The starting design is a helical minibinder of 76 residues that lies against its target, a YdhG-like domain-containing protein from Microbacterium, mainly through its second helix. All structures and outcomes here are computed predictions, not laboratory measurements.

Starting binder: MKLGLSAKELEDLAYDIASAGKLNDVDTILDAIISKYPQLADEAEKVARAFLRYVKENGEEADYESLKRFFREEAQ

Target: MQKTGVVVDEYLAQVTPAVRRRDAQTLIGLMREVTGREPEMWSGSIVGFGTCRYTYPTGTSGESPILGFAARTTASTLYVLDNVEEHEDALARLGPHTRGKGCVYLKDLERNDLDALRTLFQHAYDEVVAGGQGYAEFTVLD

The predicted pose of the binder on its target:
Amino acid sequence: MQKTGVVVDEYLAQVTPAVRRRDAQTLIGLMREVTGREPEMWSGSIVGFGTCRYTYPTGTSGESPILGFAARTTASTLYVLDNVEEHEDALARLGPHTRGKGCVYLKDLERNDLDALRTLFQHAYDEVVAGGQGYAEFTVLD
Amino acid sequence: MKLGLSAKELEDLAYDIASAGKLNDVDTILDAIISKYPQLADEAEKVARAFLRYVKENGEEADYESLKRFFREEAQ
């Protein structure tokens, strides 16, 4: 992935619907708190926090944010760098969500437990800082 | 279109996309692609739209089997 140089506030101003834009502000607050970093825009319209290098078992490598989210029309997509299945305990308390292998999808954060969400982000952050535990190896670059 | 993935990697990608649940949404598909292979971040929306067009034009269901066929036929 690449940093795009798009100004985060300009991206947020174009986010729809209003619940998505509201939730993006909440996610920025939580991820800033967990990572100690400011948001930057990345490839795929991802709001990312921090920079790490990833390396897959295949030898494929690149850069990605440590944590990130995307403000999609139908849901907020949370980019958890580890396999979502390894976070089942935190997800059990989260409230309404759907998930894929590497993503969690949230439609309305007012229906979610924000402390559970902060815990999920903290666990994901700590695993990246420790160099990874799942599919990929990580090295924090900033 | 060429994605720079092996046949095994494409099959693993198809599995992960299908595991994201309902495949009627471009964003669900593209986020599944980016989360598994971040190097595809710039291609992911194009791939997602191409897949949904492929299943619509062939009268197929969007599922693991149609994803595998799509990648075999369109990603070479």

On helix 2, binder Asp31 forms a salt bridge with target Arg72, while binder Ile34 and Ser35 rest against target Tyr79. To one side, binder Tyr15, Asp16 and Ser19 on helix 1 gather around target Lys101. To the other, the start of helix 3 meets target Met1, Tyr54 and Tyr56. This design is the first running best.

Problem: Binder Tyr15 leans on target Lys101. What happens when the swap Tyr15Phe removes its hydroxyl?

Solution: The swap is predicted to be tolerated, with essentially no change. Phe15 keeps the lysine contact, suggesting that the ring is what matters. The running best retains tyrosine.

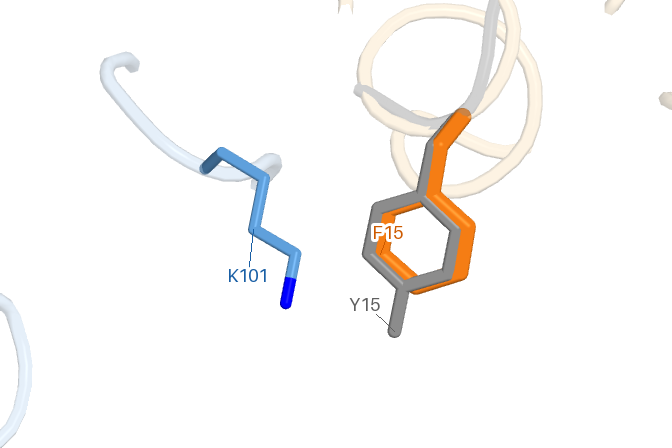
Tyr15Phe beside target Lys101, with the old side chain in gray, the new one in orange and the target in blue. The close-ups each come from a single predicted structure, whose polar contacts are dashed; the description keeps to bonds found in a majority of the models.

Problem: Binder Glu9 on helix 1 grazes target Thr58 and Thr60, and binder Pro38 on helix 3 sits against target Met1, Tyr54 and Tyr56. How does Glu9Val + Pro38Val fare?

Solution: The pair is computed to be strongly unfavorable, and the binder has no reliable placement. Losing the charge or the proline's rigid ring could be responsible, but this design cannot separate them.

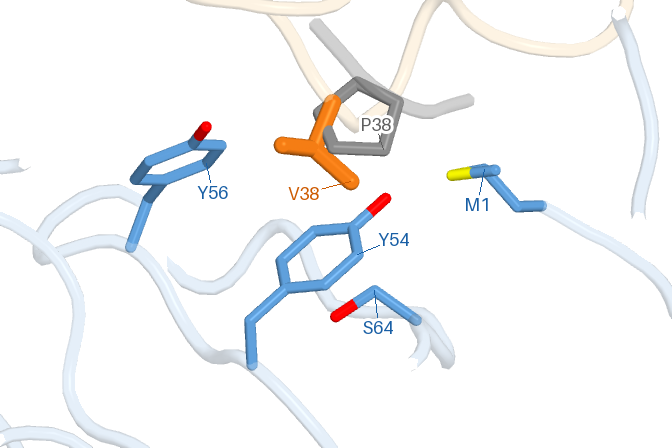
Pro38Val with target Met1, Tyr54, Tyr56 and Ser64.

Problem: Besides pairing with target Arg72, binder Asp31 hydrogen-bonds to target Thr77 and Tyr79. Binder Ser35, a turn along, touches target Tyr79 and Gly102. What comes of Asp31Glu + Ser35Leu?

Solution: Together they are predicted to be severely damaging, and no dependable complex emerges. Both side chains grow, so glutamate may overshoot its polar partners, leucine may crowd the surface, or both.

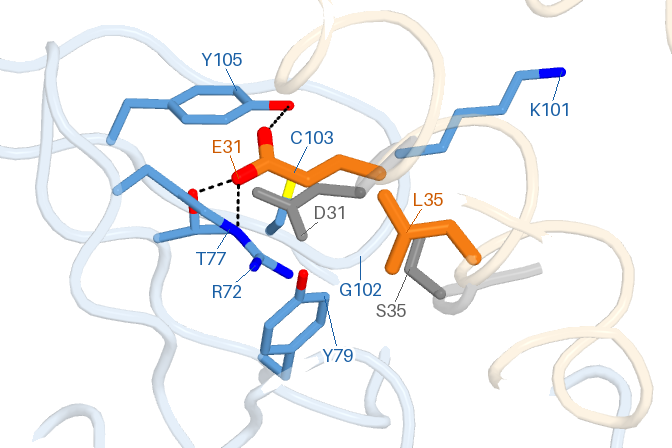
Asp31Glu + Ser35Leu among target residues including Arg72, Thr77, Tyr79 and Gly102.

Problem: Binder Ile34 on helix 2 nestles against target Met1, Ile46 and Tyr79. What does Ile34Lys do?

Solution: This design is computed to be far less favorable than the running best, with its docking left uncertain. A charged amine probably suits this largely nonpolar patch poorly, since it gives up water for little in return.

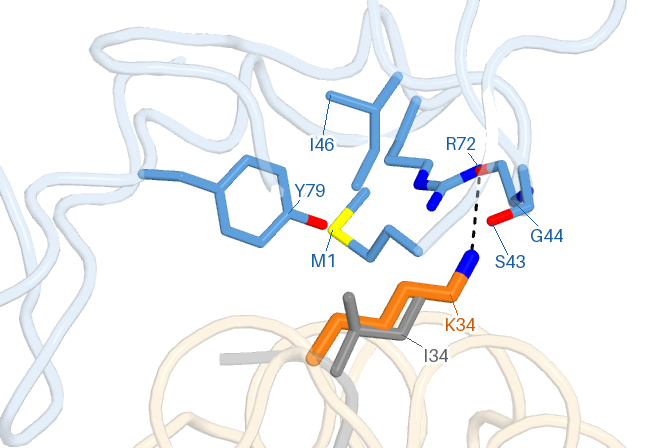
Ile34Lys near target Met1, Ile46, Arg72 and Tyr79.

Problem: Its neighbor on the binder, Ile33, makes no consistent contact with the target. What follows from Ile33Met?

Solution: The swap is predicted to be highly damaging. No trustworthy arrangement results, and the contacts do not explain why. Isoleucine may help hold the binder's own helices together.

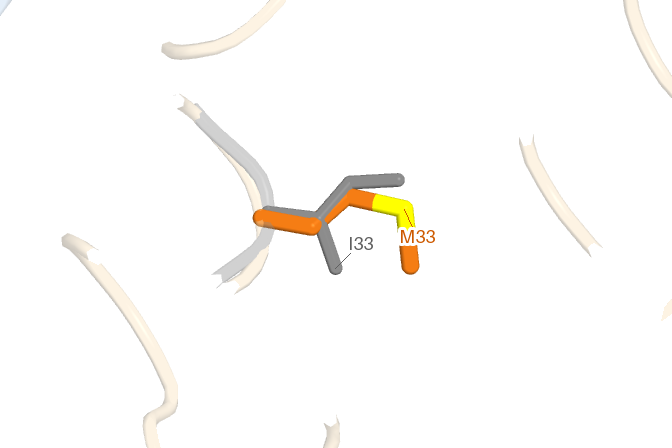
Ile33Met, with no target residue near enough to draw.

Problem: Binder Glu9 skims target Thr58 and Thr60, and binder Thr28 on helix 2 just reaches target Tyr105. What is the effect of Glu9Arg + Thr28Ser?

Solution: The combination is computed to be very unfavorable, leaving the binder's position unresolved. Such faint contacts offer little explanation. Either the charge reversal or the loss of threonine's methyl group could contribute.

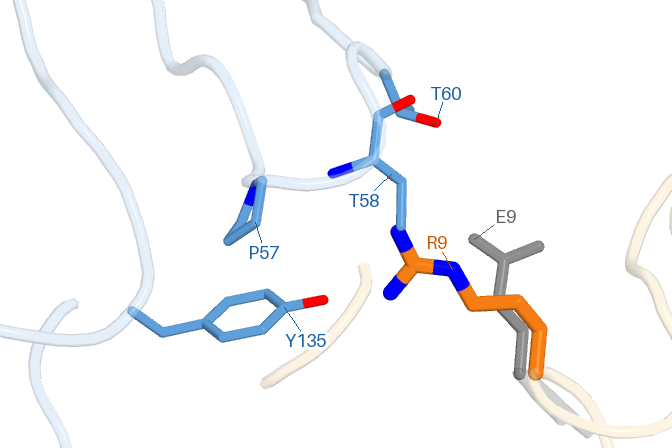
Glu9Arg overlaid on the earlier design's pose, with target Pro57, Thr58, Thr60 and Tyr135.

Problem: Ile34Ala shortens the binder side chain that meets target Met1, Ile46 and Tyr79 while keeping it nonpolar. How does this design compare?

Solution: Alanine is predicted to be severely damaging, and the binder finds no convincing seat. Taken with the lysine result, this suggests that the patch needs nonpolar bulk, more than a methyl group can supply.

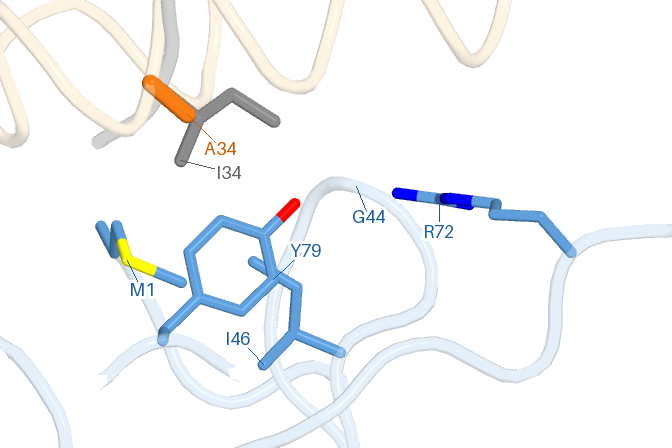
Ile34Ala with target Met1, Gly44, Ile46, Arg72 and Tyr79.

Problem: Binder Ser19 on helix 1 lies against target Lys101. What does Ser19Ala bring?

Solution: This swap is computed to be favorable, and Ala19 enters the running best. It touches the same lysine. Alanine favors a helix more than serine does and may sit better against the lysine's carbon chain, either of which could explain the gain.

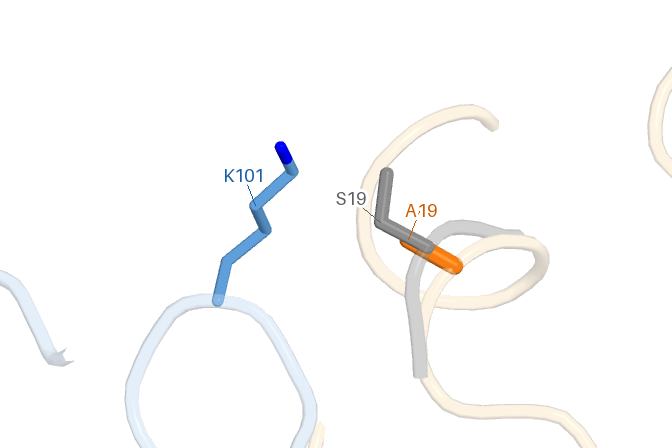
Ser19Ala next to target Lys101.

Problem: With Ala19 in place, binder Asp25, in the loop before helix 2, only brushes target Thr74. How does Asp25Gln turn out?

Solution: It is predicted to be strongly damaging. Gln25 brushes the threonine just as lightly, so the contacts leave the loss unexplained. Aspartate's short, charged side chain may stabilize the loop or the start of the helix.

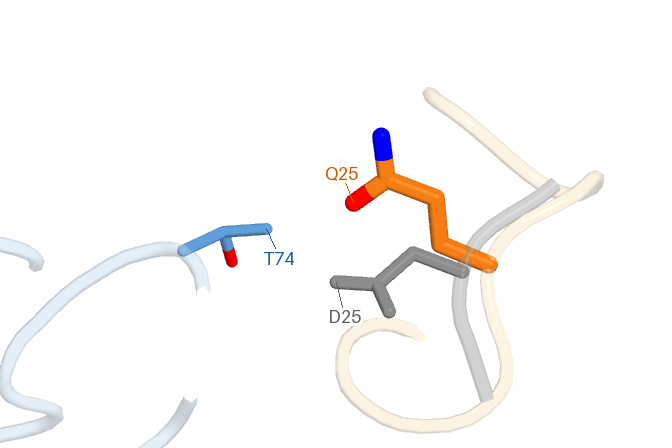
Asp25Gln next to target Thr74.

Problem: Binder Pro38 rests on target Met1, Tyr54 and Tyr56, whereas binder Tyr64 on helix 4 has no lasting target contact. What happens with Pro38Phe + Tyr64Glu?

Solution: The design is predicted to be advantageous, and both swaps join Ala19 in the running best. Phe38 fits against target Met1, Tyr54, Ser64 and Phe138 and makes a backbone hydrogen bond with target Tyr56, while binder Glu64 stays out of the interface. The ring plausibly fills this aromatic patch better, though the gain belongs to the pair.

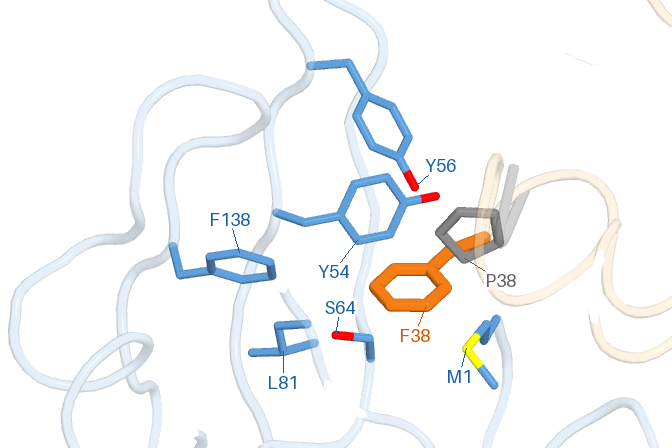
Pro38Phe among target Met1, Tyr54, Tyr56, Ser64, Leu81 and Phe138.

Problem: Binder Asp25 still grazes target Thr74, and binder Phe38 now lies by target Tyr54 and Phe138. What is the result of Asp25Gln + Phe38Lys?

Solution: The result is computed to be highly unfavorable, with no credible bound arrangement. Lysine seems a poor match for the aromatic patch, but Asp25Gln already carries a large predicted cost alone, so lysine's share is unknown.

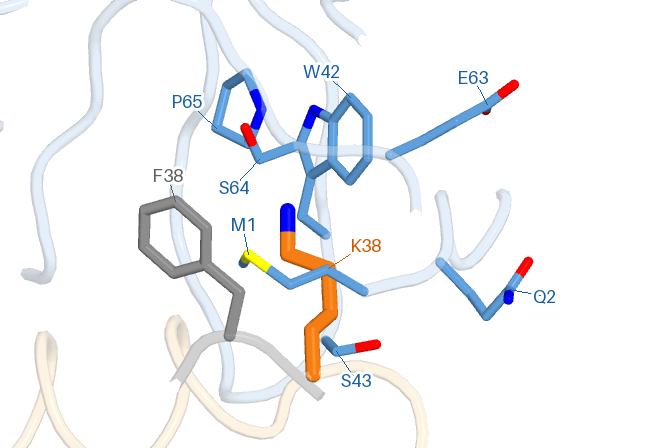
Phe38Lys overlaid on the earlier design's pose, near target Met1, Trp42, Glu63 and Ser64.

Problem: Binder Lys22, in the loop after helix 1, sits close to target Lys107. What does Lys22Gln change?

Solution: The swap is computed to be favorable. Gln22 has no persistent target contact, so the benefit likely comes from removing repulsion between positive charges. The running best now carries Ala19, Gln22, Phe38 and Glu64.

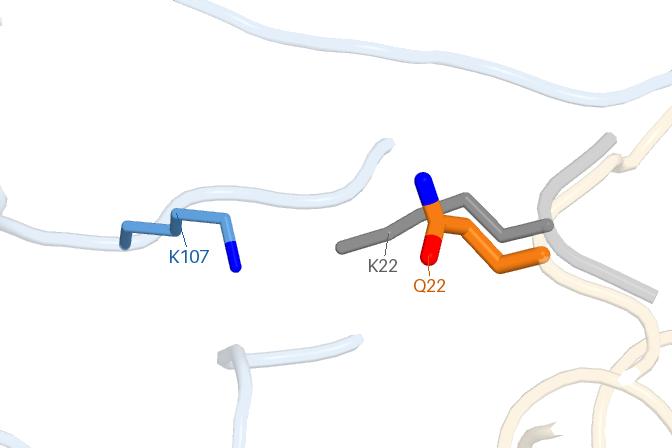
Lys22Gln with target Lys107.

Problem: In this running best, binder Glu9 makes only glancing contact with target Thr58. How does Glu9Lys fare?

Solution: Reversing the charge is predicted to be very damaging. Lys9 still grazes the threonine, but binder Tyr15 loses target Lys101, binder Asp25 loses the hydrogen bond it makes to target Thr74 in the running best, and binder Asp31 loses a backbone hydrogen bond with target Tyr79. Glutamate may help set the binder's fold or orientation, which would also fit the paired designs carrying valine or arginine here.

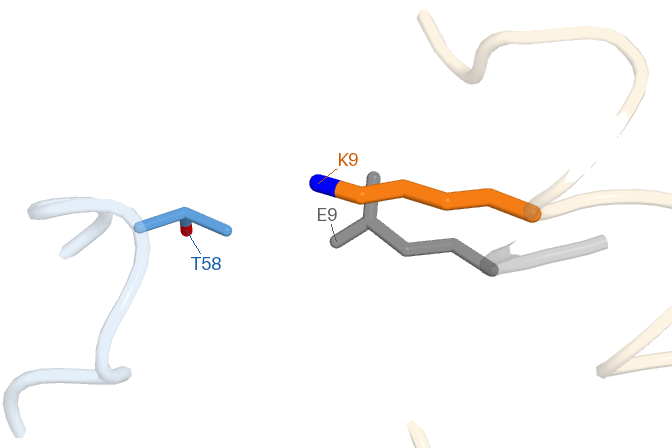
Glu9Lys beside target Thr58.

Problem: Binder Gln39 on helix 3 touches target Thr60 and shares a backbone hydrogen bond with target Tyr54. What comes of Gln39Asp?

Solution: Aspartate is computed to be strongly unfavorable, and the complex becomes too uncertain to read. A shorter, charged side chain may fail to reach the threonine or may disturb the neighboring backbone contact.

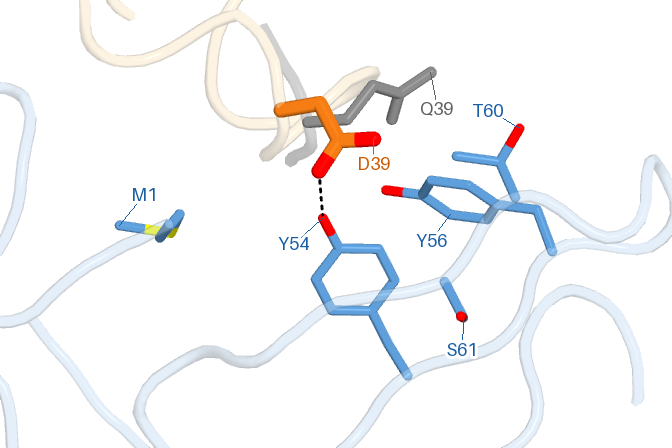
Gln39Asp with target Met1, Tyr54, Tyr56, Thr60 and Ser61.

Problem: Binder Phe38 contacts target Met1, Tyr54, Ser64 and Phe138. What does Phe38Gln do on its own?

Solution: The swap is predicted to be severely damaging, with no well-defined docking. Because nothing else changes, it shows that the running best depends on this position in the predictions. A flexible polar amide probably cannot replace the ring's nonpolar packing.

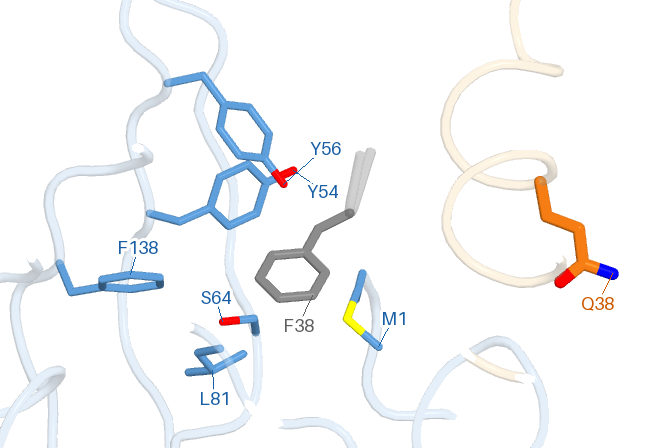
Phe38Gln overlaid on the earlier design's pose, near target Met1, Tyr54, Tyr56 and Phe138.

Problem: Binder Ala20 on helix 1 lies just within reach of target Arg99, Gly100 and Tyr105. What follows from Ala20Met?

Solution: The design is computed to be very unfavorable. Met20 does press against target Gly100 and Tyr105, and binder Asp31, Ser35 and Lys36 gain contacts with target Tyr105, Cys103 and Tyr56, respectively. However, binder Tyr15 and Ala19 leave target Lys101, and binder Asp25 loses its hydrogen bond to target Thr74. The longer side chain may wedge helix 1 away, at a cost the new contacts do not repay.

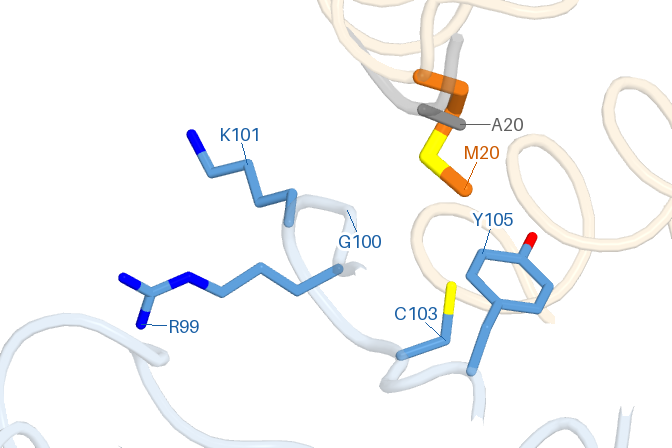
Ala20Met among target Arg99, Gly100, Lys101, Cys103 and Tyr105.

Problem: Binder Asp27, early in helix 2, lies against target Arg72. How does Asp27Met turn out?

Solution: Methionine is predicted to be highly damaging, and the binder cannot be placed with confidence. Even without a salt bridge, aspartate's negative charge probably complements the arginine, and it may also steady the start of the helix.

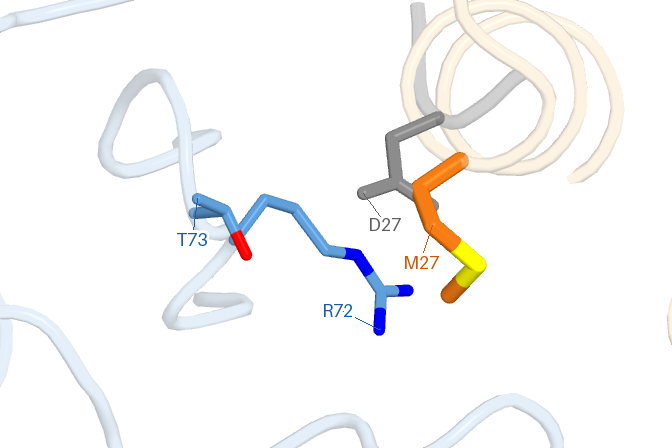
Asp27Met beside target Arg72 and Thr73.

The best design overall carries Ser19Ala + Lys22Gln + Pro38Phe + Tyr64Glu. It is computed to be far more favorable than the start, and its interface is predicted with confidence.

Final binder: MKLGLSAKELEDLAYDIAAAGQLNDVDTILDAIISKYFQLADEAEKVARAFLRYVKENGEEADEESLKRFFREEAQ

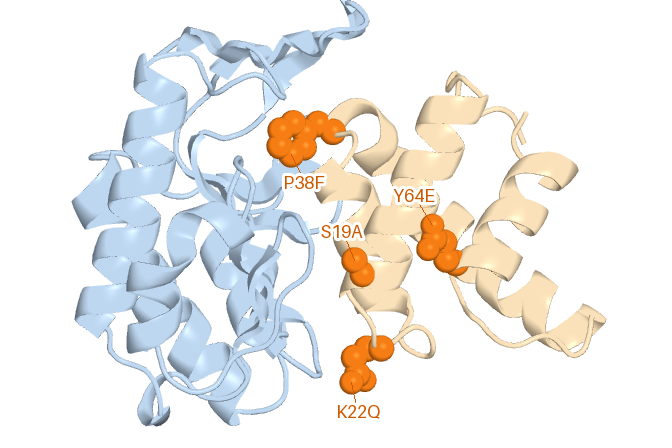
The whole final complex, with the target in pale blue, the binder in pale orange and the side chains that differ from the start as orange spheres.

Against this target, the predictions favor a binder whose second helix combines acidic and nonpolar side chains: Asp27 and Asp31 facing target Arg72, and a bulky hydrophobic Ile34 on target Ile46 and Tyr79. They disfavor methionine at binder position 27, lysine or alanine at 34, and enlarging 31 and 35 together. On helix 3 they favor Phe38, introduced alongside binder Glu64, over a polar residue against target Tyr54 and Phe138, and glutamine over aspartate at 39.

Near target Lys101, the predictions accept either tyrosine or phenylalanine at binder position 15 and prefer small alanines at 19 and 20. Beside target Lys107, they favor neutral glutamine over lysine at binder position 22. They also favor keeping binder Glu9, Asp25 and Ile33, where swaps carry large predicted costs even though these residues touch the target lightly or not at all.